Editing a minibinder against a PIN domain protein

The starting design was a 64-residue minibinder with three helices, set against a PIN domain-containing protein from Gammaproteobacteria.

Target: MVLIDTHIAVFLHGRQIRKLSSEVKVMLDNNDIVLPEMARFELQYLNEIGRIAETPANIIQFLYTEIGLTVSKTPMSRLVDEGILLPWTRDPFDRLICADAQVQNIPLITHDQKILDNLPQACR

Starting design: RSLRRFFERQSAMLRAARAESGGREPSIELVAELLRRWFGRTMSPAYIERLIRNQELDEAAEAN

Co-folded model of the target and the binder:
């Protein structure tokens, strides 16, 4: 299993192949793909402020049908417990997304350099 | 599940749209119709504009 962050989900939905490394493409082809609940929440935020045209429900349903994307079931209490231990970021979205990767101990695909520098599970 | 198959299906749909448009950039309406037929999806005009643009950028990158 691998987690993707919010921006990776947008790239996949929008067919932005050129933004994905060859290593990421191989990883996505060989693993079950999972979206953190906090990333699903961020998709709604981005839709409301007009940065993406589609709703989280439409994006997730489309990617479920086409590539088998599912949403993480890690409980919020576990995300908070783990997120408390990640002081190197103060962005609540990033912090709880990274916490999910730590709780499940699985890779997180992201282009965020701060996450890549600090989270052992982070891949680009 | 297959990321490669997903991207290949979208590329094939967009190439079919261009062929129906005589090699020109396809209309948003035509691509919307093909998304409904091929993928069972209804998408916003803004999404469709980005899909066409991203296909053009991907094809330009492949030509280089």
């Amino acid at each position: 299993m691998v987690l993707i962050d919010t921006h990776i989900a947008v790239f996949l939905h929008g067919r932005q192949i050129r933004k994905l490394s060859s290593e990421v493409k191989v990883m996505l082809d060989n693993n079950d793909i999972v979206l953190p609940e906090m990333a699903r929440f961020e998709l709604q935020y981005l839709n409301e402020i007009g940065r993406i045209a589609e709703t989280p429900a439409n994006i997730i349903q489309f990617l479920y049908t086409e590539i088998g994307l599912t949403v993480s079931k890690t409980p919020m209490s576990r995300l908070v417990d783990e997120g408390i231990l990640l002081p190197w970021t103060r962005d609540p979205f990033d912090r709880l997304i990274c916490a999910d990767a730590q709780v499940q101990n699985i890779p997180l695909i992201t282009h965020d350099q701060k996450i890549l520098d600090n989270l052992p599970q982070a891949c680009r | 599940r297959s990321l490669r198959r997903f991207f290949e299906r979208q590329s094939a749909m967009l190439r079919a749209a261009r062929a129906e448009s005589g090699g020109r950039e396809p209309s948003i309406e035509l691509v919307a119709e093909l998304l409904r037929r091929w993928f069972g999806r209804t998408m916003s005009p803004a999404y469709i504009e980005r899909l066409i643009r991203n296909q053009e950028l991907d094809e330009a990158a492949e030509a280089n």

On the binder's first helix, Leu3, Phe6 and Phe7 covered a greasy patch that included the target's Leu12, Ile17, Phe62 and Ile67. The second helix and following loop gathered around the target's Phe62, while the third helix ran past its His13, Arg15 and Arg18. All structures and outcomes here were computed, not measured. Below, edited residues belong to the binder and the residues they touch to the target.

The first mutant had methionine in place of Phe6, which lay against Phe62, Leu63, Glu66 and Ile67, and asparagine in place of Asp58, which formed salt bridges with Arg15 and Arg18. The result was a predicted loss, with no reliable placement on the target. Giving up either the ring or the charge could have been responsible.

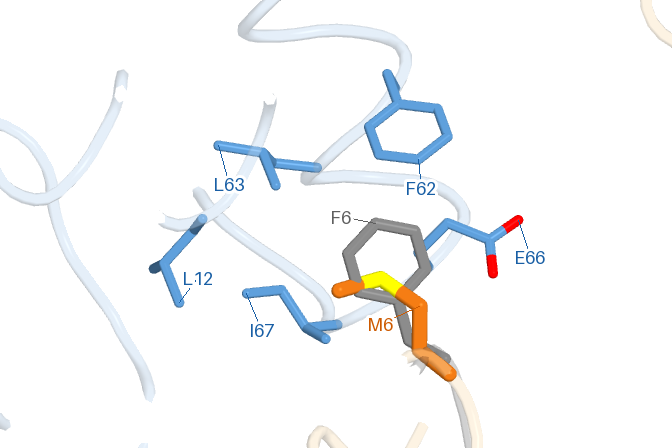
Methionine in place of Phe6 near the target's Phe62 and Ile67, with the old side chain gray, the new one orange and target residues blue. Only one of the repeated predictions is pictured each time, with dashes for its possible hydrogen bonds; only those that persist from model to model count as bonds in the text.

Next, valine stood in place of both Ser11, which hydrogen-bonded to Arg15, and Leu51, which leaned on it, with isoleucine in place of Leu57, beside Arg18. By the model, this mutant was less likely to bind, and its position was uncertain. All three newcomers branch close to the backbone, which helices tend to dislike.

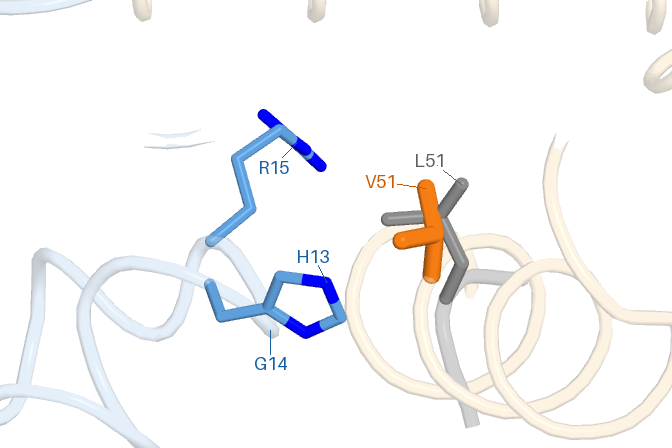
Valine in place of Leu51, by the target's His13, Gly14 and Arg15.

Another mutant put isoleucine in place of Phe6 on the greasy patch, methionine in place of Gln10 against Arg15, and aspartate in place of Tyr47, which touched Glu54 and hydrogen-bonded to the His13 backbone. A predicted loss followed, without a dependable structure. Two rings were gone, and the aspartate may have been repelled by Glu54.

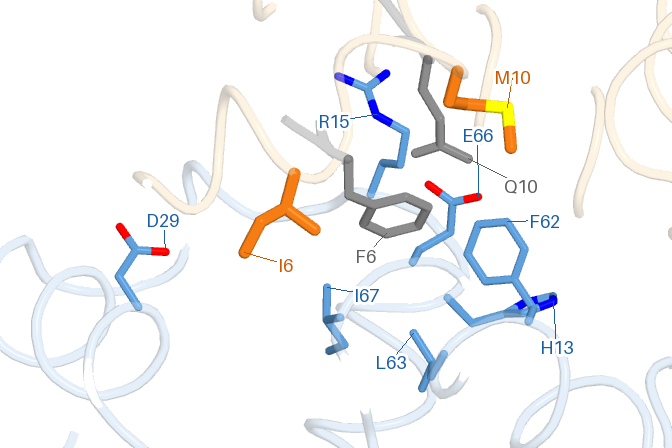
Isoleucine in place of Phe6 and methionine in place of Gln10, with the target's Arg15, Phe62 and Ile67.

Tryptophan was then tried in place of Phe7, which met Arg15, Ile17 and Leu20, along with glutamate in place of Gln10, by Arg15, and methionine in place of Ala46, which grazed Ala53. The model made binding less likely. It found no convincing arrangement, leaving the cause open.

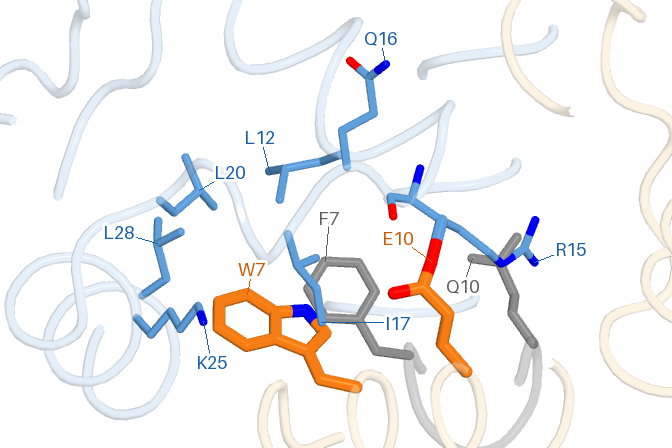
Tryptophan in place of Phe7 and glutamate in place of Gln10, near the target's Arg15, Ile17 and Leu20.

Methionine in place of Phe6, over Phe62, returned with tyrosine in place of Gln10 and tryptophan in place of Leu57, the neighbors of Arg15 and Arg18 respectively. This was a predicted loss, with the docking unresolved. The added bulk or the missing Phe6 ring might explain it.

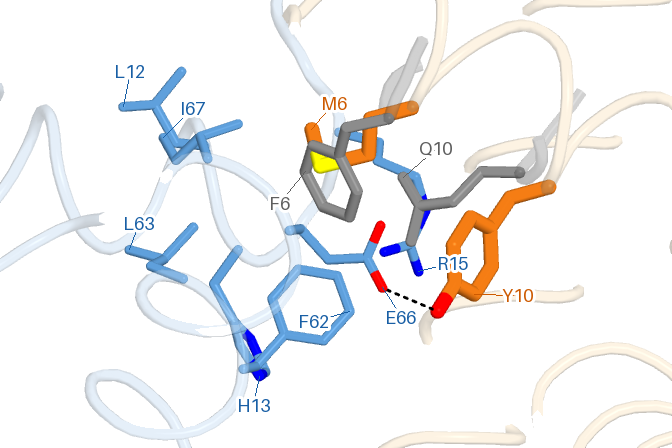
Methionine in place of Phe6 and tyrosine in place of Gln10, with the target's Arg15 and Phe62.

The next mutant carried phenylalanine in place of Arg4, salt-bridged to Asp29, valine in place of Ser11, bonded to Arg15, and alanine in place of Arg50, at the fringe of Ala53. It was less likely to bind, by the model, which could not place it securely. Trading polar partners for greasy ones beside charged target residues plausibly hurt.

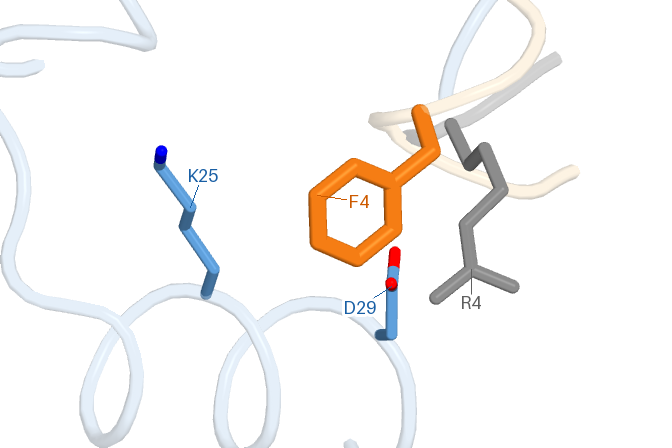
Phenylalanine in place of Arg4, near the target's Lys25 and Asp29.

Tryptophan in place of Phe7, among Arg15, Ile17 and Leu20, was next paired with alanine in place of Ser44, a loop residue hydrogen-bonded to Glu54. Predicted binding was about unchanged, and the starting sequence remained the working design. The tryptophan added contact with Leu12 and a hydrogen bond to its backbone, while the alanine lost the bonds to Glu54. The effects may have canceled.

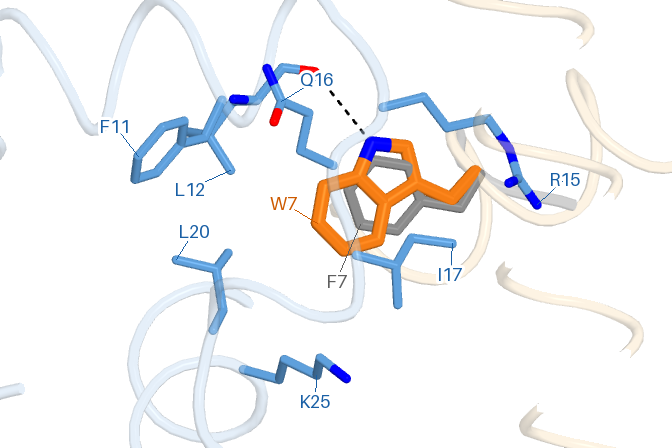
Tryptophan in place of Phe7, among the target's Leu12, Arg15, Ile17 and Leu20.

Then came arginine in place of Met43, which rested on Phe62, and phenylalanine in place of Leu51, against Arg15. The pair brought a predicted loss and no trustworthy complex. A charge may be a poor substitute for methionine on that greasy ring.

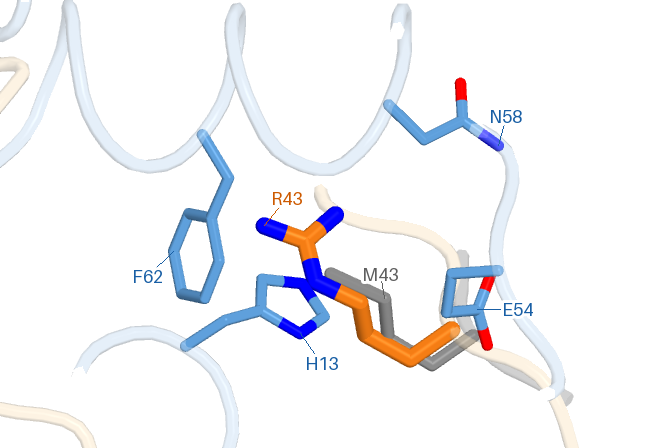
Arginine in place of Met43, laid onto the earlier design's pose, near the target's Glu54 and Phe62.

Another pairing used tryptophan in place of Phe6, on the patch around Phe62, and phenylalanine in place of Leu57, by Arg18. Binding became less likely in the model, and the fit was uncertain. Either larger side chain might have crowded its site.

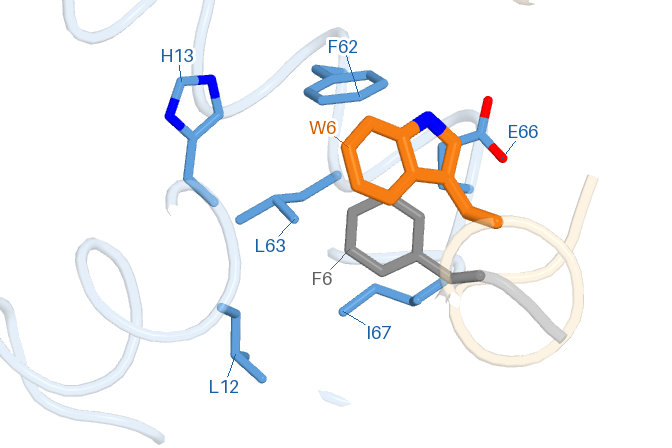
Tryptophan in place of Phe6, laid onto the earlier design's pose, near the target's Phe62, Leu63 and Ile67.

Tryptophan in place of Phe7 was then combined with leucine in place of Gln10, at two positions that both touched Arg15. This gave a large predicted gain and became the working design. Trp7 kept the old contacts, reached Leu12 and Lys25, and hydrogen-bonded to the Leu12 backbone, while its own backbone bonded to Arg15. Leu10 lay along Arg15. Tryptophan offers a wider ring and a hydrogen-bond donor, and leucine may suit the greasy stem of arginine. Since earlier tryptophan mutants had not improved, the combination probably mattered.

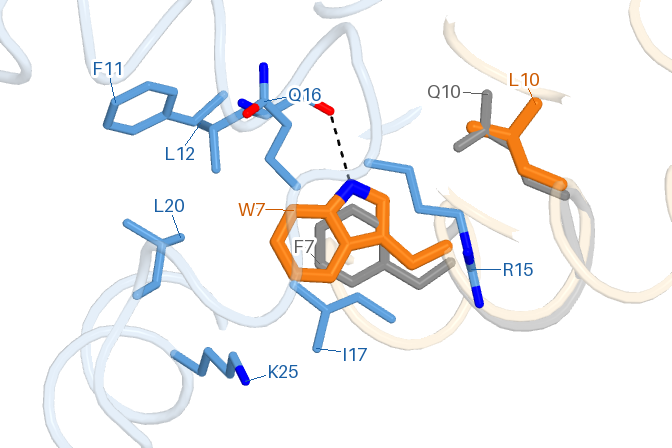
Tryptophan in place of Phe7 and leucine in place of Gln10, with the target's Leu12, Arg15 and Lys25.

Onto this went arginine in place of Ser2, now bonded backbone to backbone with Glu66, asparagine in place of Ser44, bonded to Glu54, and aspartate in place of Gln55, which brushed Arg15. The outcome was a predicted loss. Asp55 gained a salt bridge to Arg15, but Asn44 kept only the backbone bond to Glu54. Arg2 shifted toward Asp29, and the binder's Arg1 left Glu66, Ile67 and Gly68. Those departures apparently outweighed the new bridge.

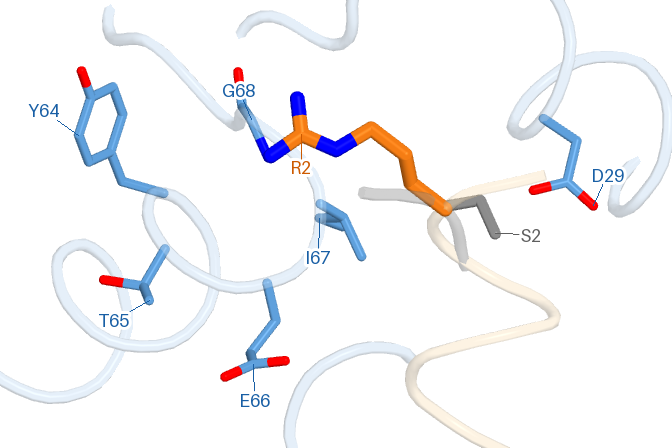
Arginine in place of Ser2, with the target's Asp29, Glu66 and Ile67.

Tryptophan in place of Arg5, which had no lasting target contact, came with serine in place of Ala46, at the edge of Ala53. The model rated this mutant less likely to bind. Neither newcomer added a contact, while the binder's Arg9 lost its salt bridge to Glu66 and its Asn54 lost a bond to Gly14. Any effect was presumably indirect.

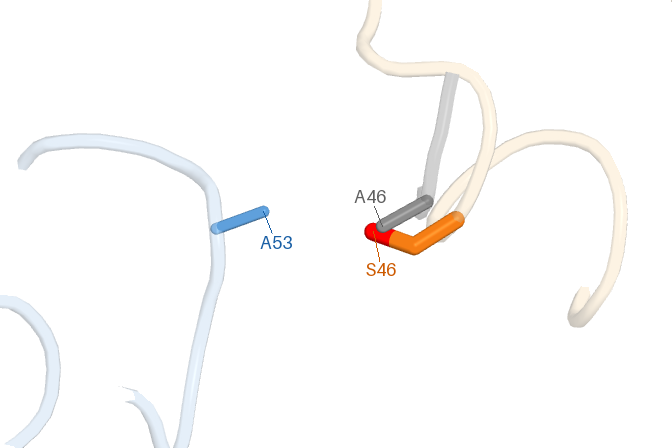
Serine in place of Ala46, beside the target's Ala53.

The following mutant had methionine in place of Arg1, which stretched along Thr65 to Gly68, leucine in place of Phe39, on Phe62 and Glu66, and phenylalanine in place of Leu57, whose backbone bonded to Arg18. The predicted loss was large, and no placement was reliable. Losing a positive charge near Glu66 or a ring beside Phe62 could have contributed.

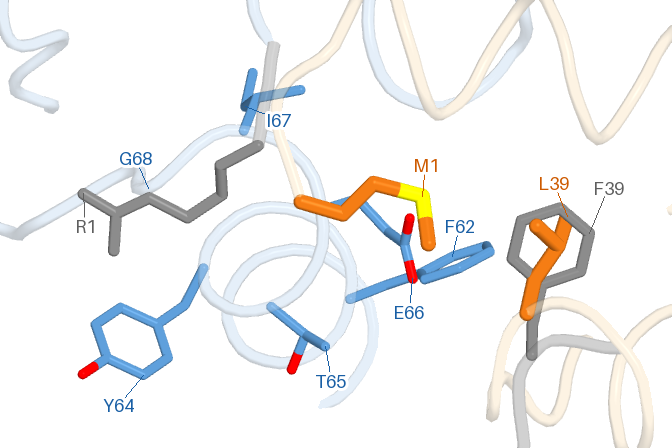
Methionine in place of Arg1 and leucine in place of Phe39, laid onto the earlier design's pose, near the target's Phe62 and Glu66.

Valine in place of Trp7, nestled among Leu12, Arg15, Ile17 and Leu20, accompanied asparagine in place of Arg41, which touched Phe62 and bonded to Gln61 and Thr65. By the model, binding was far less likely, with no settled orientation. Valine probably could not fill the tryptophan's space, though the shorter residue at 41 may share the blame.

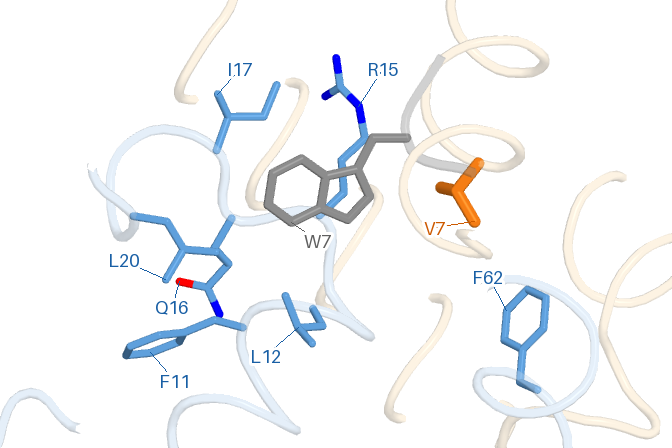
Valine in place of Trp7, laid onto the earlier design's pose, among the target's Leu12, Ile17 and Leu20.

Next were aspartate in place of Ser2, bonded to the Glu66 backbone, and phenylalanine in place of Tyr47, bonded to the His13 backbone. A large predicted loss resulted. Phe47 still touched His13 and Glu54 but had no hydroxyl to make the bond. Asp2 moved toward Asp29, and the binder's Arg1 came away, much as with arginine at position 2. The deeper loss here may reflect the missing hydroxyl or an acid near Asp29.

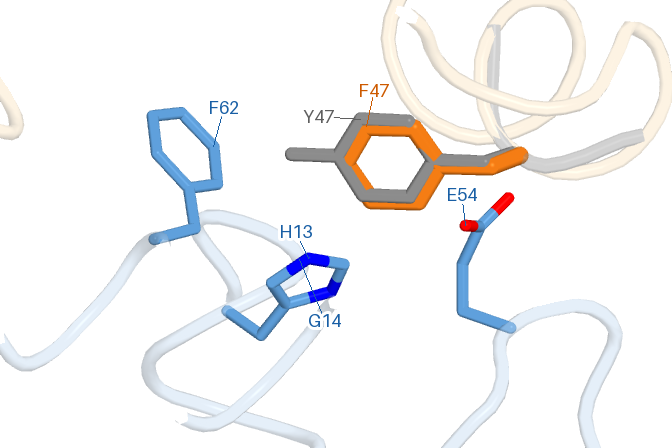
Phenylalanine in place of Tyr47, by the target's His13 and Glu54.

Another mutant put glycine in place of Ser11, bonded to Arg15, glutamine in place of Arg41, bonded to Gln61 and Thr65, and histidine in place of Gln55, which skimmed Arg15. It was more likely to bind, by the model, and all three edits entered the working design. Gln41 bonded to Gln61 and stayed on Phe62, while Gly11 and His55 only grazed Arg15. The binder's Leu35 reached Phe62 and its Met43 reached Asn58, although its own Arg15 drew near the like-charged Arg15 of the target. Closer packing around Phe62 may have helped, but no edit can be singled out.

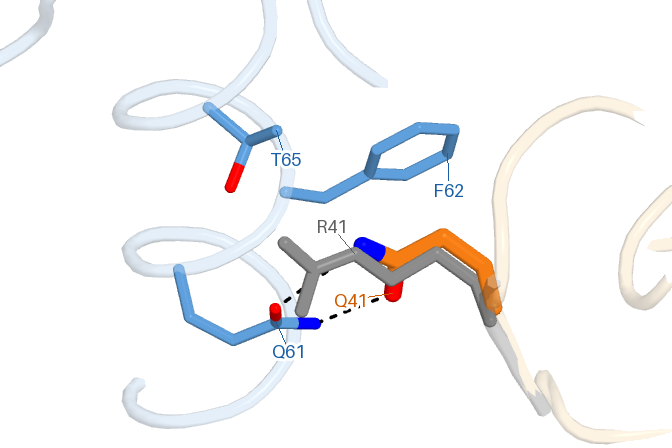
Glutamine in place of Arg41, with the target's Gln61, Phe62 and Thr65.

Methionine in place of Phe6, on the greasy patch, was then joined by alanine in place of Ser44, now bonded to Ala53 and Glu54. The model predicted a large loss. Met6 touched the same residues as the ring had, Ala44 retained only the backbone bond to Glu54, and the binder's Gln41 lost its bond to Gln61. A flexible chain may cover the patch less snugly, and the serine hydroxyl may have steadied the loop.

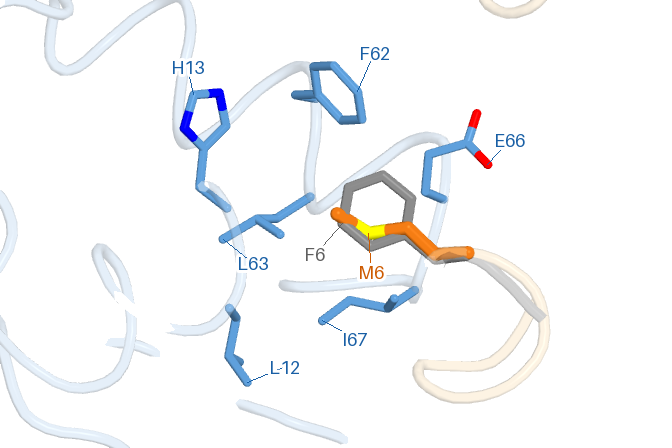
Methionine in place of Phe6, against the target's Phe62, Leu63, Glu66 and Ile67.

Leucine in place of Glu20 on the first helix and histidine in place of Gly40 in a loop changed two positions with no regular target contact. This mutant was less likely to bind in the model. Neither new side chain engaged the target, but the binder's Met43 moved from Glu54 and Asn58 toward His13. The loop may depend on glycine's flexibility.

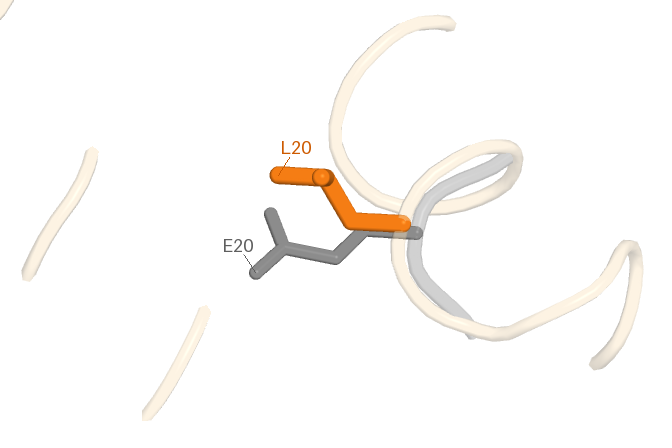
Leucine in place of Glu20, with no target residue close enough to draw.

Histidine in place of the noncontacting Gly40 was also tried with isoleucine in place of Leu35, which touched Phe62. The result was a predicted loss. Ile35 still met Phe62, but the binder's Gln41 switched its bond from Gln61 to Thr65, its Met43 left Glu54, and its Phe6 left Leu63. A disturbed loop would fit both histidine mutants, though that edit was never tested alone.

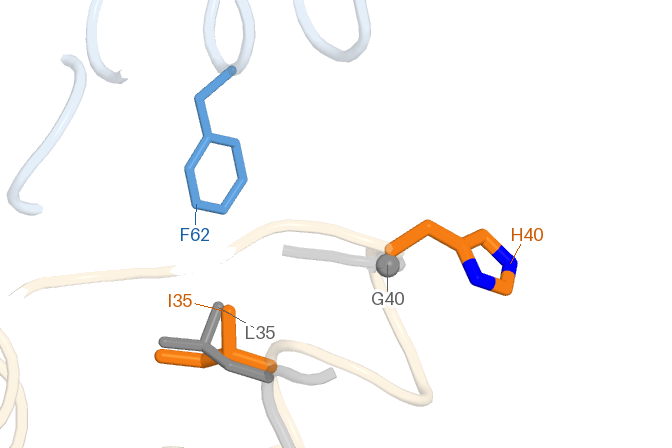
Isoleucine in place of Leu35 and histidine in place of Gly40, with the target's Phe62.

The best design overall carried Trp7, Leu10, Gly11, Gln41 and His55. It had a confidently modelled interface and a large predicted gain over the start.

Final design: RSLRRFWERLGAMLRAARAESGGREPSIELVAELLRRWFGQTMSPAYIERLIRNHELDEAAEAN

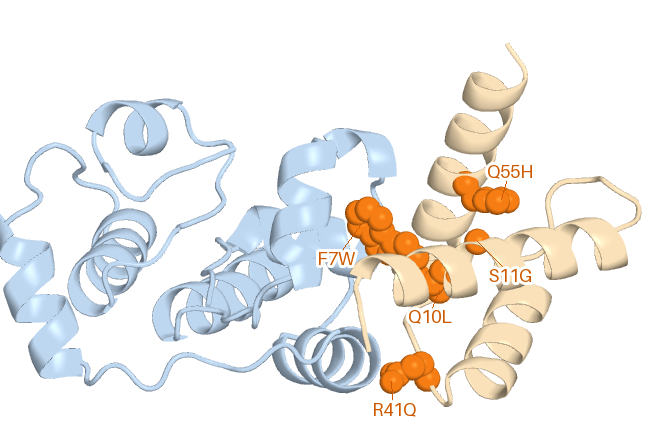
The final complex, with the target pale blue, the binder pale orange and side chains that differ from the start as orange spheres.

For this target, the predictions favor a greasy core on the binder's first helix: leucine at 3, phenylalanine at 6, and tryptophan at 7 paired with leucine at 10, covering the target's Leu12, Arg15, Ile17 and Ile67. They favor surrounding the target's Phe62 with the binder's Leu35, Phe39, Gln41 and Met43. At the rim, they favor keeping the binder's Arg1, Ser2 and Arg9 by the target's Glu66, Ser44 and Tyr47 as hydroxyl partners for its Glu54 and His13, and Asp58 opposite its Arg18.

Because edits came in groups, the warnings are tentative. The predictions discourage replacing the binder's Phe6 or Gly40, shrinking Trp7, putting a charge at position 2 or 43, and stripping the hydroxyls from the rim.